Substitutions in a minibinder against a rubredoxin-like zinc ribbon domain

The target was a rubredoxin-like zinc ribbon domain from the Terrabacteria group.

Target sequence: MSEVTPPAGAAPEVVFRDGLAAGKLRFQRCGKCAAAVFQPRVLCPACGSDDLGWERSSGRGTVYSTTAVRGREGMHNVSLVDLDEGFRMMSRVDDVDADQVVIGTRVGFATVEQDGTPVAVFRAGGRHVQQSAAARDGRPGAGVPQDKEQS

Starting binder sequence: QDYSEDYPVLQIAKPVDKEKAAKLGLPVEEKDGISYVYGKNDEAILKFMYKIYQNDGDVEPPPFFPELQ

Computed backbone of the complex, before any changes:
């Protein structure tokens, strides 16, 4: 699930946005040094090569940093998410109260429309919504028997 | 210096450079392996978050993050 072949001459931001409209999270991989690259760009920031291909991310990642900021419509989450493929995105976790996002939480990519434009967000899944302050009831997450850490 | 609930708090899963945060006027506390950076306002916190995102580089927020436009 990795290779993506965009139209010739497409700007990198367009390839990324077209991916979002199709429900896909696309990122670049340098063909010279193998670095995972995000934000979309024309030159590899690690080695300077213009040999940047496109790949589809699994959309799975981990919250590395988080904050809540006050916007016009109330509190908004802003998070740095480390994708399993080795790149980082600044985005938000949108299925947990903005100030209750926990560092280390496994999250999955989703898209939402804002003013007619698809944007990337991340979600912890319904388990966190159902378990506000309560401990987990022993149900395994993602096929693993238990959490390795406590909240 | 009034870090009430109206002031944002940034959490990061690693130690932060306290000297760089101090130059920006952002107090830092470390507890249980997490760094807490206290902002005067949202702009200060987001600016610091961008520096962490780019490992101390200056990066404009991507236009496709609507909460940052």
């Amino acid at each position: 699930m990795s290779e993506v072949t965009p139209p010739a001459g497409a700007a990198p931001e367009v390839v990324f946005r077209d991916g979002l409209a199709a429900g896909k999270l696309r990122f670049q991989r340098c063909g010279k040094c193998a670095a995972a690259v995000f934000q979309p760009r024309v030159l590899c920031p690690a080695c300077g090569s213009d040999d940047l291909g496109w790949e589809r991310s699994s959309g799975r990642g981990t919250v590395y940093s988080t904050t809540a900021v006050r916007g016009r419509e109330g509190m908004h989450n802003v998070s740095l998410v480390d994708l399993d493929e080795g790149f980082r995105m600044m985005s938000r976790v949108d299925d947990v109260d903005a100030d209750q996002v926990v560092i280390g939480t496994r999250v999955g990519f989703a898209t939402v429309e804002q003013d007619g434009t698809p944007v990337a967000v991340f979600r912890a899944g319904g388990r966190h919504v159902q378990q506000s302050a309560a401990a987990r009831d022993g149900r395994p997450g993602a096929g693993v028997p238990q959490d390795k850490e406590q909240s | 210096q009034d870090y009430s609930e109206d002031y944002p708090v940034l959490q990061i899963a690693k130690p932060v450079d306290k000297e760089k945060a101090a130059k920006l006027g952002l107090p830092v506390e470390e507890k249980d392996g997490i760094s807490y950076v206290y902002g005067k306002n949202d702009e200060a916190i987001l600016k610091f978050m961008y520096k962490i995102y780019q490992n101390d580089g200056d990066v404009e927020p991507p236009p496709f993050f609507p909460e940052l436009q």

All structures and binding changes described here were computed, not measured.

The first step put methionine in place of both Lys14 and Ile52 of the starting binder, the initial reference. Predicted affinity fell. Loop residue Lys14 had rested against target Tyr64, whereas Met14 found no lasting partner. Position 52, in the second helix, only grazed the target with either side chain. The binder shifted and its Phe65 left target Met90, so lost packing may explain the decline.

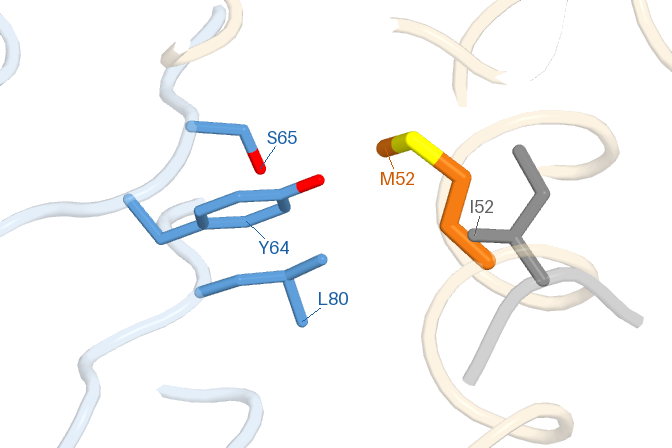
Methionine (orange) in place of binder Ile52 (gray), with target Tyr64, Ser65 and Leu80 (blue). Only one of the repeated predictions is pictured each time, with dashes for its possible hydrogen bonds; the text goes by what most predictions agree on, which may be fewer bonds.

Glutamate in place of Lys14, with valine in place of Met49, was predicted to diminish binding. Glu14 stayed against target Tyr64 and added a hydrogen bond to it. Met49 had reached from the second helix across target Ser65, Thr66, Val78, Ser79, Leu80 and Met90, but the shorter valine reached only Leu80 and Met90, probably leaving this patch underfilled.

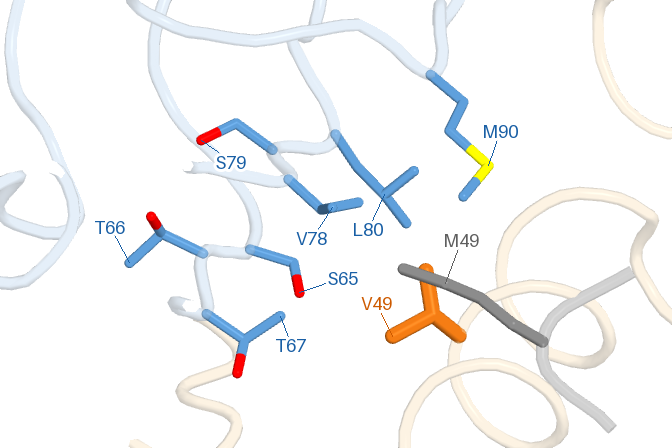
Valine in place of binder Met49, with target Ser65 to Thr67, Val78 to Leu80 and Met90.

Serine in place of Leu10 and phenylalanine in place of Ala13 gave a design inferior by the score. Position 10, in the first strand, traded packing against target Thr67 for a hydrogen bond to target Ser65. Phe13 kept alanine's contacts with target Tyr64 and extended to Ile103 and Gly104. The added contacts apparently did not make up for the missing leucine or the altered pose.

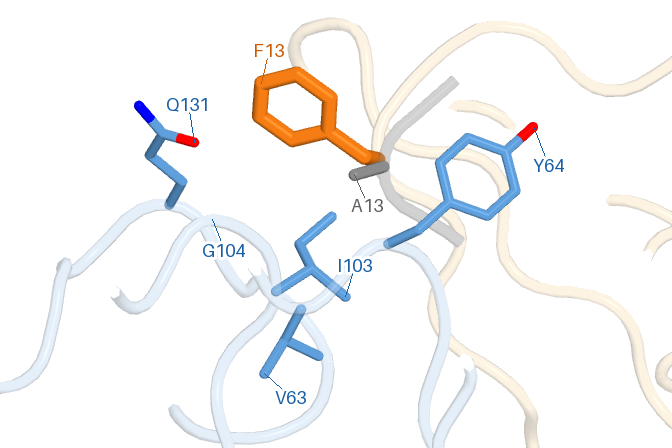
Phenylalanine in place of binder Ala13 near target Tyr64, Ile103 and Gly104, with the old binder overlaid on the new pose.

With phenylalanine in place of Pro27 and alanine in place of Lys51, predicted affinity rose, and this design became the reference. Neither position 27 in the second strand nor position 51 in the second helix touched the target consistently, before or after. The pose changed, but direct contacts did not explain the gain.

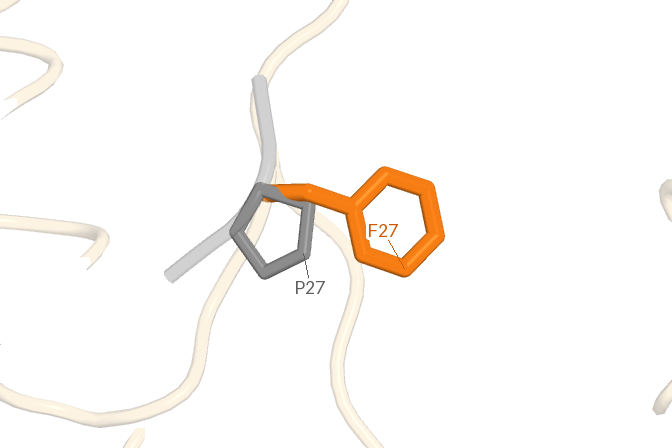
Phenylalanine in place of binder Pro27, with no target residue near enough to show.

Threonine in place of Asp56 and lysine in place of Glu60 left predicted affinity about the same, and neither was kept. Asp56 had formed a hydrogen bond with target Tyr64 and a salt bridge with target Arg88, while Glu60 had brushed target Gln39 and Arg41. Both loop positions lost these contacts, suggesting that they contributed little overall.

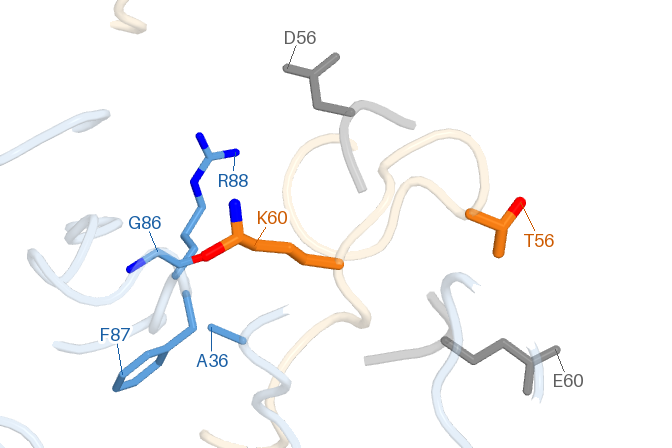
Threonine and lysine in place of binder Asp56 and Glu60 near target Ala36 and Gly86 to Arg88, with the old binder overlaid on the new pose.

Glutamate in place of Pro61 was predicted to stabilize the complex and was carried into the reference. The proline had only skimmed target Gln39, and the glutamate made no persistent contact. Removing proline's backbone constraint may have let this loop settle differently as the binder moved, though no new contact accounted for the result.

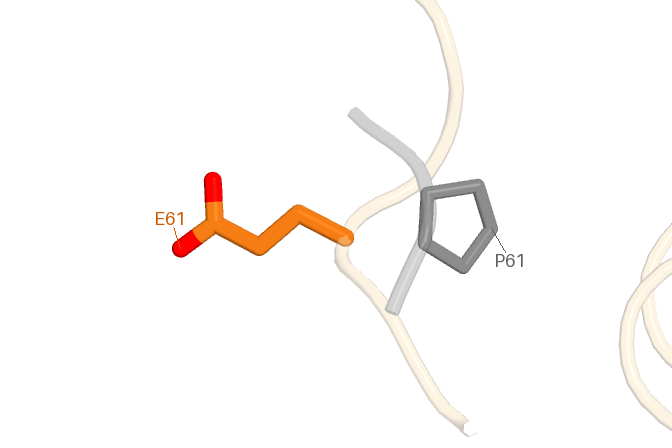
Glutamate in place of binder Pro61, with the old binder overlaid on the new pose and no target residue in range.

The next step put phenylalanine in place of Leu10, and predicted affinity fell sharply. The ring lay against target Ser65 as well as Thr67, and binder Tyr53 gained a hydrogen bond to target Gln39, but binder Ala13 lost its packing against target Tyr64. A rigid aromatic ring seemingly fitted poorly where the binder and target strands paired.

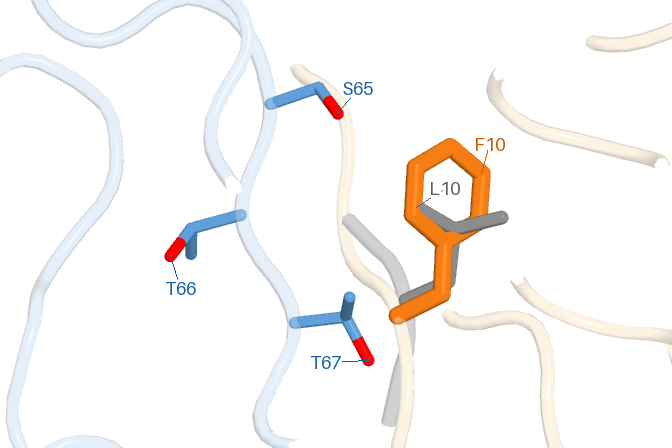
Phenylalanine in place of binder Leu10, with target Ser65, Thr66 and Thr67.

Arginine in place of Met49, together with tryptophan in place of Tyr53, was about level by the score, so the reference stood. Arg49 touched only target Thr67, while Trp53 covered the patch that methionine had occupied and hydrogen-bonded to target Ser65. In the shifted pose, binder Tyr3 engaged target Arg70 as binder Asp42 released it. The large indole plausibly compensated for the missing methionine.

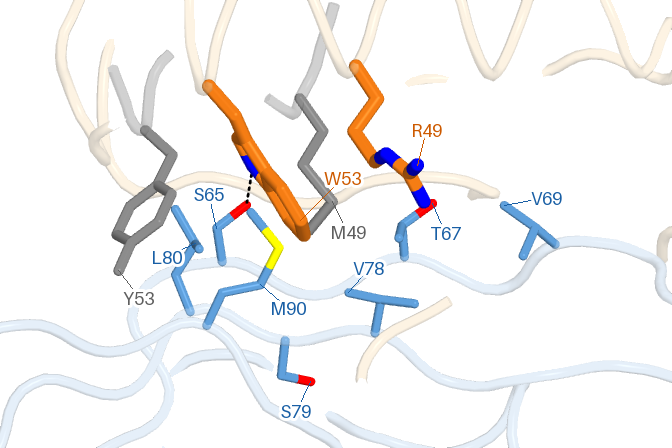
Arginine and tryptophan in place of binder Met49 and Tyr53, with target residues including Ser65, Thr67, Val78, Leu80 and Met90.

For lysine in place of Leu10 and phenylalanine in place of Leu46, the predicted effect was negative. Lys10 still lay against target Thr67 and added a hydrogen bond to the backbone of Ala68. Helix position 46 kept target Val78 but exchanged Val69 for Met90. Binder Ala13 lost its backbone hydrogen bond with target Tyr64, and binder Ile12 its packing there, so disturbed strand pairing was a possible cause.

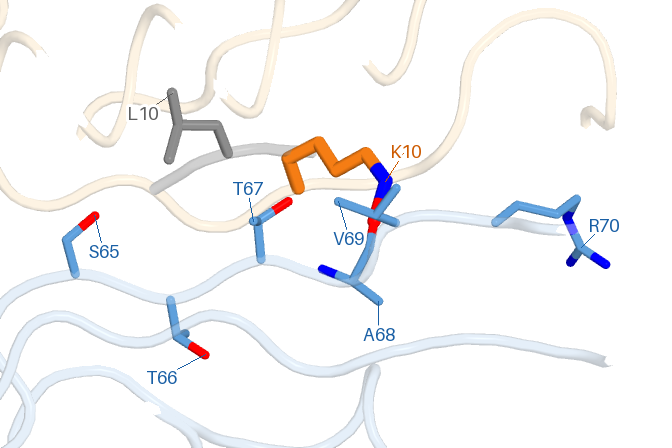
Lysine in place of binder Leu10, beside target Ser65 through Arg70.

Leucine in place of Gln54 made essentially no difference to predicted binding and was not retained. Although the pose moved, neither side chain at this helix position held a contact with the target, so the added hydrophobic surface presumably had nothing to bury against.

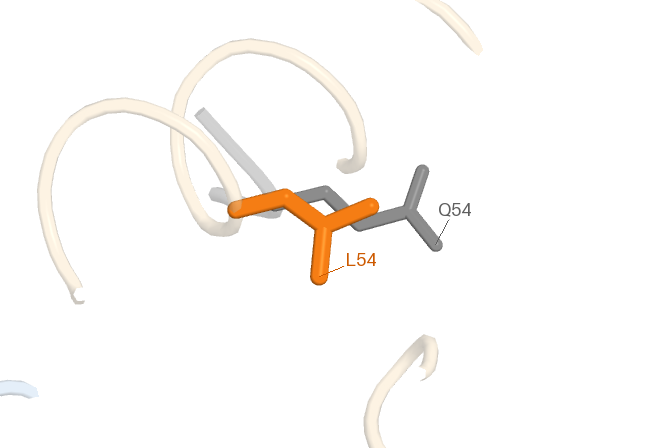
Leucine in place of binder Gln54, with no target residue close enough to draw.

Glycine in place of Asp6 and leucine in place of Gln11 were predicted to boost binding, and both entered the reference. Loop residue Gly6 lightly touched target Arg70, where aspartate had lacked a steady contact. Leu11 preserved the backbone hydrogen bonds to target Ser65 and Thr66 and the packing against Thr66 and Ile103, while binder Ala13 moved off Ile103. Leucine may have suited that nonpolar neighbor better than glutamine, but the step did not separate the two substitutions.

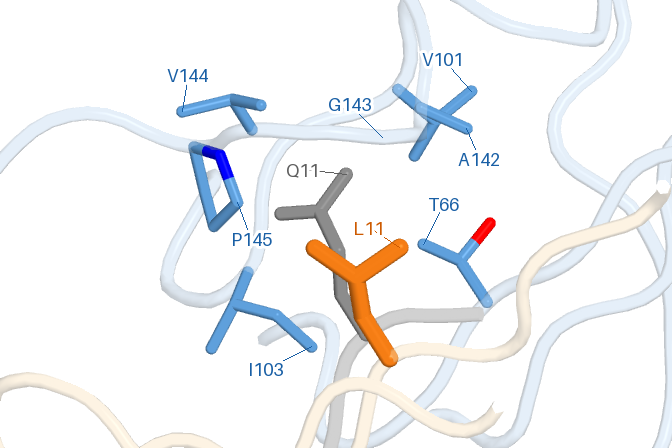
Leucine in place of binder Gln11, with target residues including Thr66, Val101, Ile103 and Ala142.

Isoleucine in place of both Asp42 and Tyr53 was predicted to destabilize the complex greatly. In the second helix, Ile42 stayed against target Val69 but could not reproduce aspartate's hydrogen bond to the Arg70 backbone. Ile53 retained target Leu80 and Met90 but lost Arg88 and Met89, including a hydrogen bond to the Arg88 backbone. Removing both polar anchors along with the ring's reach probably loosened the helix's hold.

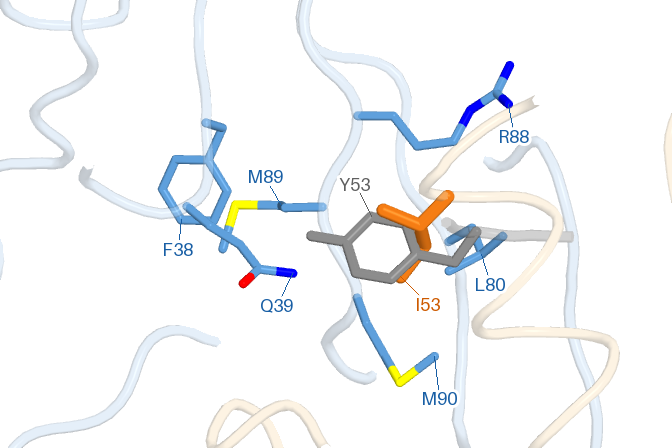
Isoleucine in place of binder Tyr53, with target Phe38, Gln39, Leu80 and Arg88 to Met90.

Methionine in place of Ala13, paired with isoleucine in place of Met49, was inferior by the score. Met13 added contacts with target Ile103 and Gly104, as phenylalanine had. Ile49 reached only target Val78 and Leu80, and binder Tyr53 lost its hydrogen bond to target Arg88. Like valine, the branched isoleucine seemed unable to span the patch.

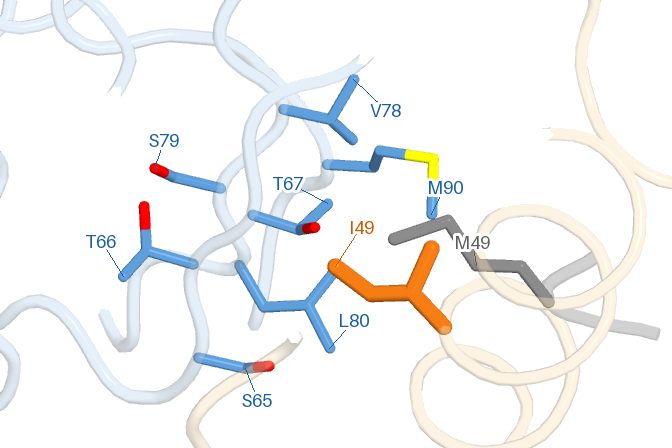
Isoleucine in place of binder Met49, with target Ser65 to Thr67, Val78 to Leu80 and Met90.

With serine in place of Leu10 and isoleucine in place of Leu11, predicted affinity fell steeply. Ser10 again swapped packing against target Thr67 for a hydrogen bond to Ser65. Ile11 kept its backbone bonds and its contact with target Ile103 but no longer nestled against Thr66. Binder Met49 also left target Met90, suggesting that changes along the strand carried over to the helix.

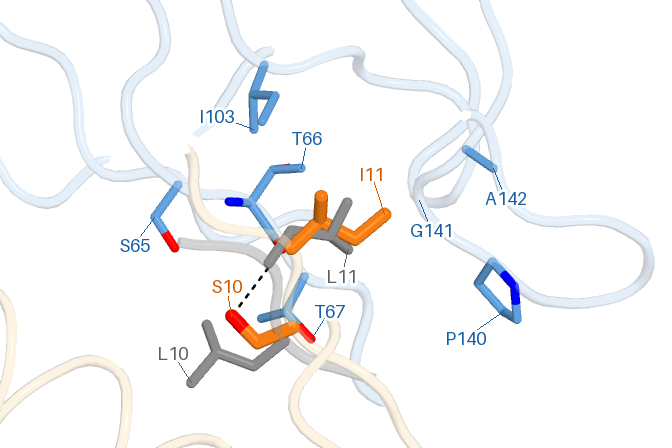
Serine and isoleucine in place of binder Leu10 and Leu11, with target residues including Ser65 to Thr67 and Ile103.

Threonine in place of Val9 and glutamine in place of Leu11 had a negative predicted effect. Strand residue Val9 had made a backbone hydrogen bond to target Thr67, whereas Thr9 only grazed Thr66 and Thr67. Gln11 kept leucine's contacts, and target Ile103 gained binder Ala13 as a neighbor but lost binder Ile34. Either the missing bond or the return to a polar residue at position 11 could have been responsible.

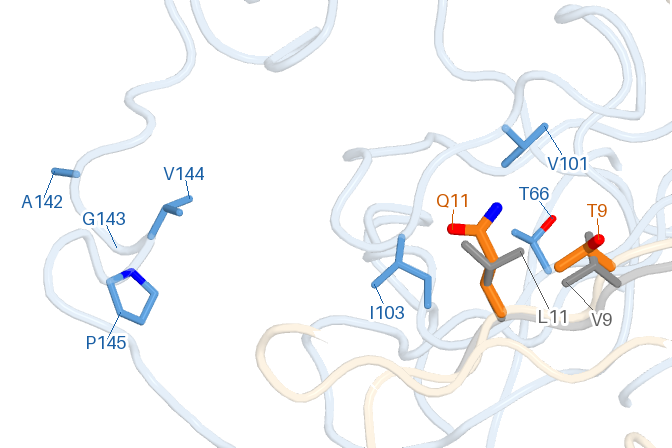
Threonine and glutamine in place of binder Val9 and Leu11, with target residues including Thr66, Val101 and Ile103.

Asparagine in place of Leu10 and methionine in place of Leu11 were predicted to diminish binding severely. Asn10 made only glancing contact with target Ser65 to Thr67. Met11 still touched target Ile103 but lost the backbone hydrogen bonds to Ser65 and Thr66, and binder Met49 slipped off target Met90. The paired strands appeared to have partly separated.

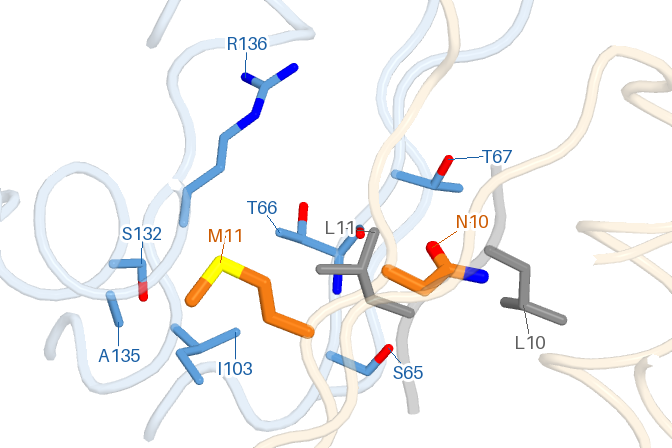
Asparagine and methionine in place of binder Leu10 and Leu11, with target residues including Ser65 to Thr67 and Ile103.

The best design carried Gly6, Leu11, Phe27, Ala51 and Glu61. It was far superior to the start by the score, and its interface was predicted with confidence.

Final binder sequence: QDYSEGYPVLLIAKPVDKEKAAKLGLFVEEKDGISYVYGKNDEAILKFMYAIYQNDGDVEEPPFFPELQ

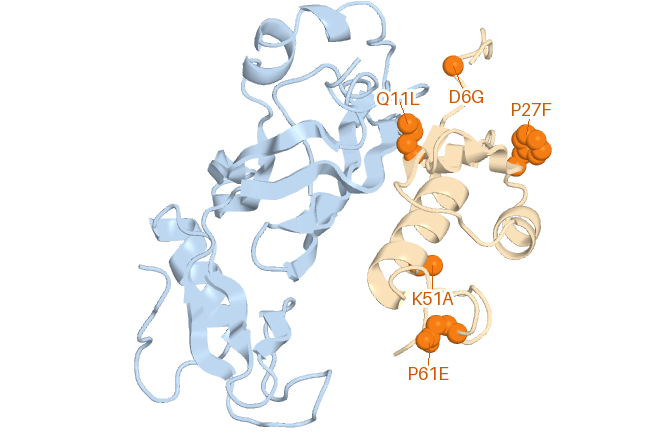
The final complex, with the target in pale blue, the binder in pale orange and side chains that differ from the start as orange spheres.

The predictions favored a binder whose residues 9 to 13 paired through their backbone with target Tyr64 to Thr67, with leucine at positions 10 and 11. Every design that replaced Leu10, whether with an aromatic, polar or charged residue, was inferior by the score, although only phenylalanine was tested alone. Larger residues at position 13, tried only in pairs, added contacts without evident benefit.

On the binder's second helix, the predictions favored long, flexible Met49 over target Val78, Leu80 and Met90, flanked by nonpolar Ile45 and Leu46. Aromatic Tyr53 and polar Asp42 supplied hydrogen bonds to the target backbone at Arg88 and Arg70. The paired substitutions argued against shorter, branched residues at 49 and 53 and against giving up those bonds without compensation, though tryptophan at 53 could apparently cover for Met49. The predicted gains came from designs that preserved both the strand pairing and the helix packing, and most of the retained substitutions lay at the rim of the interface or away from it.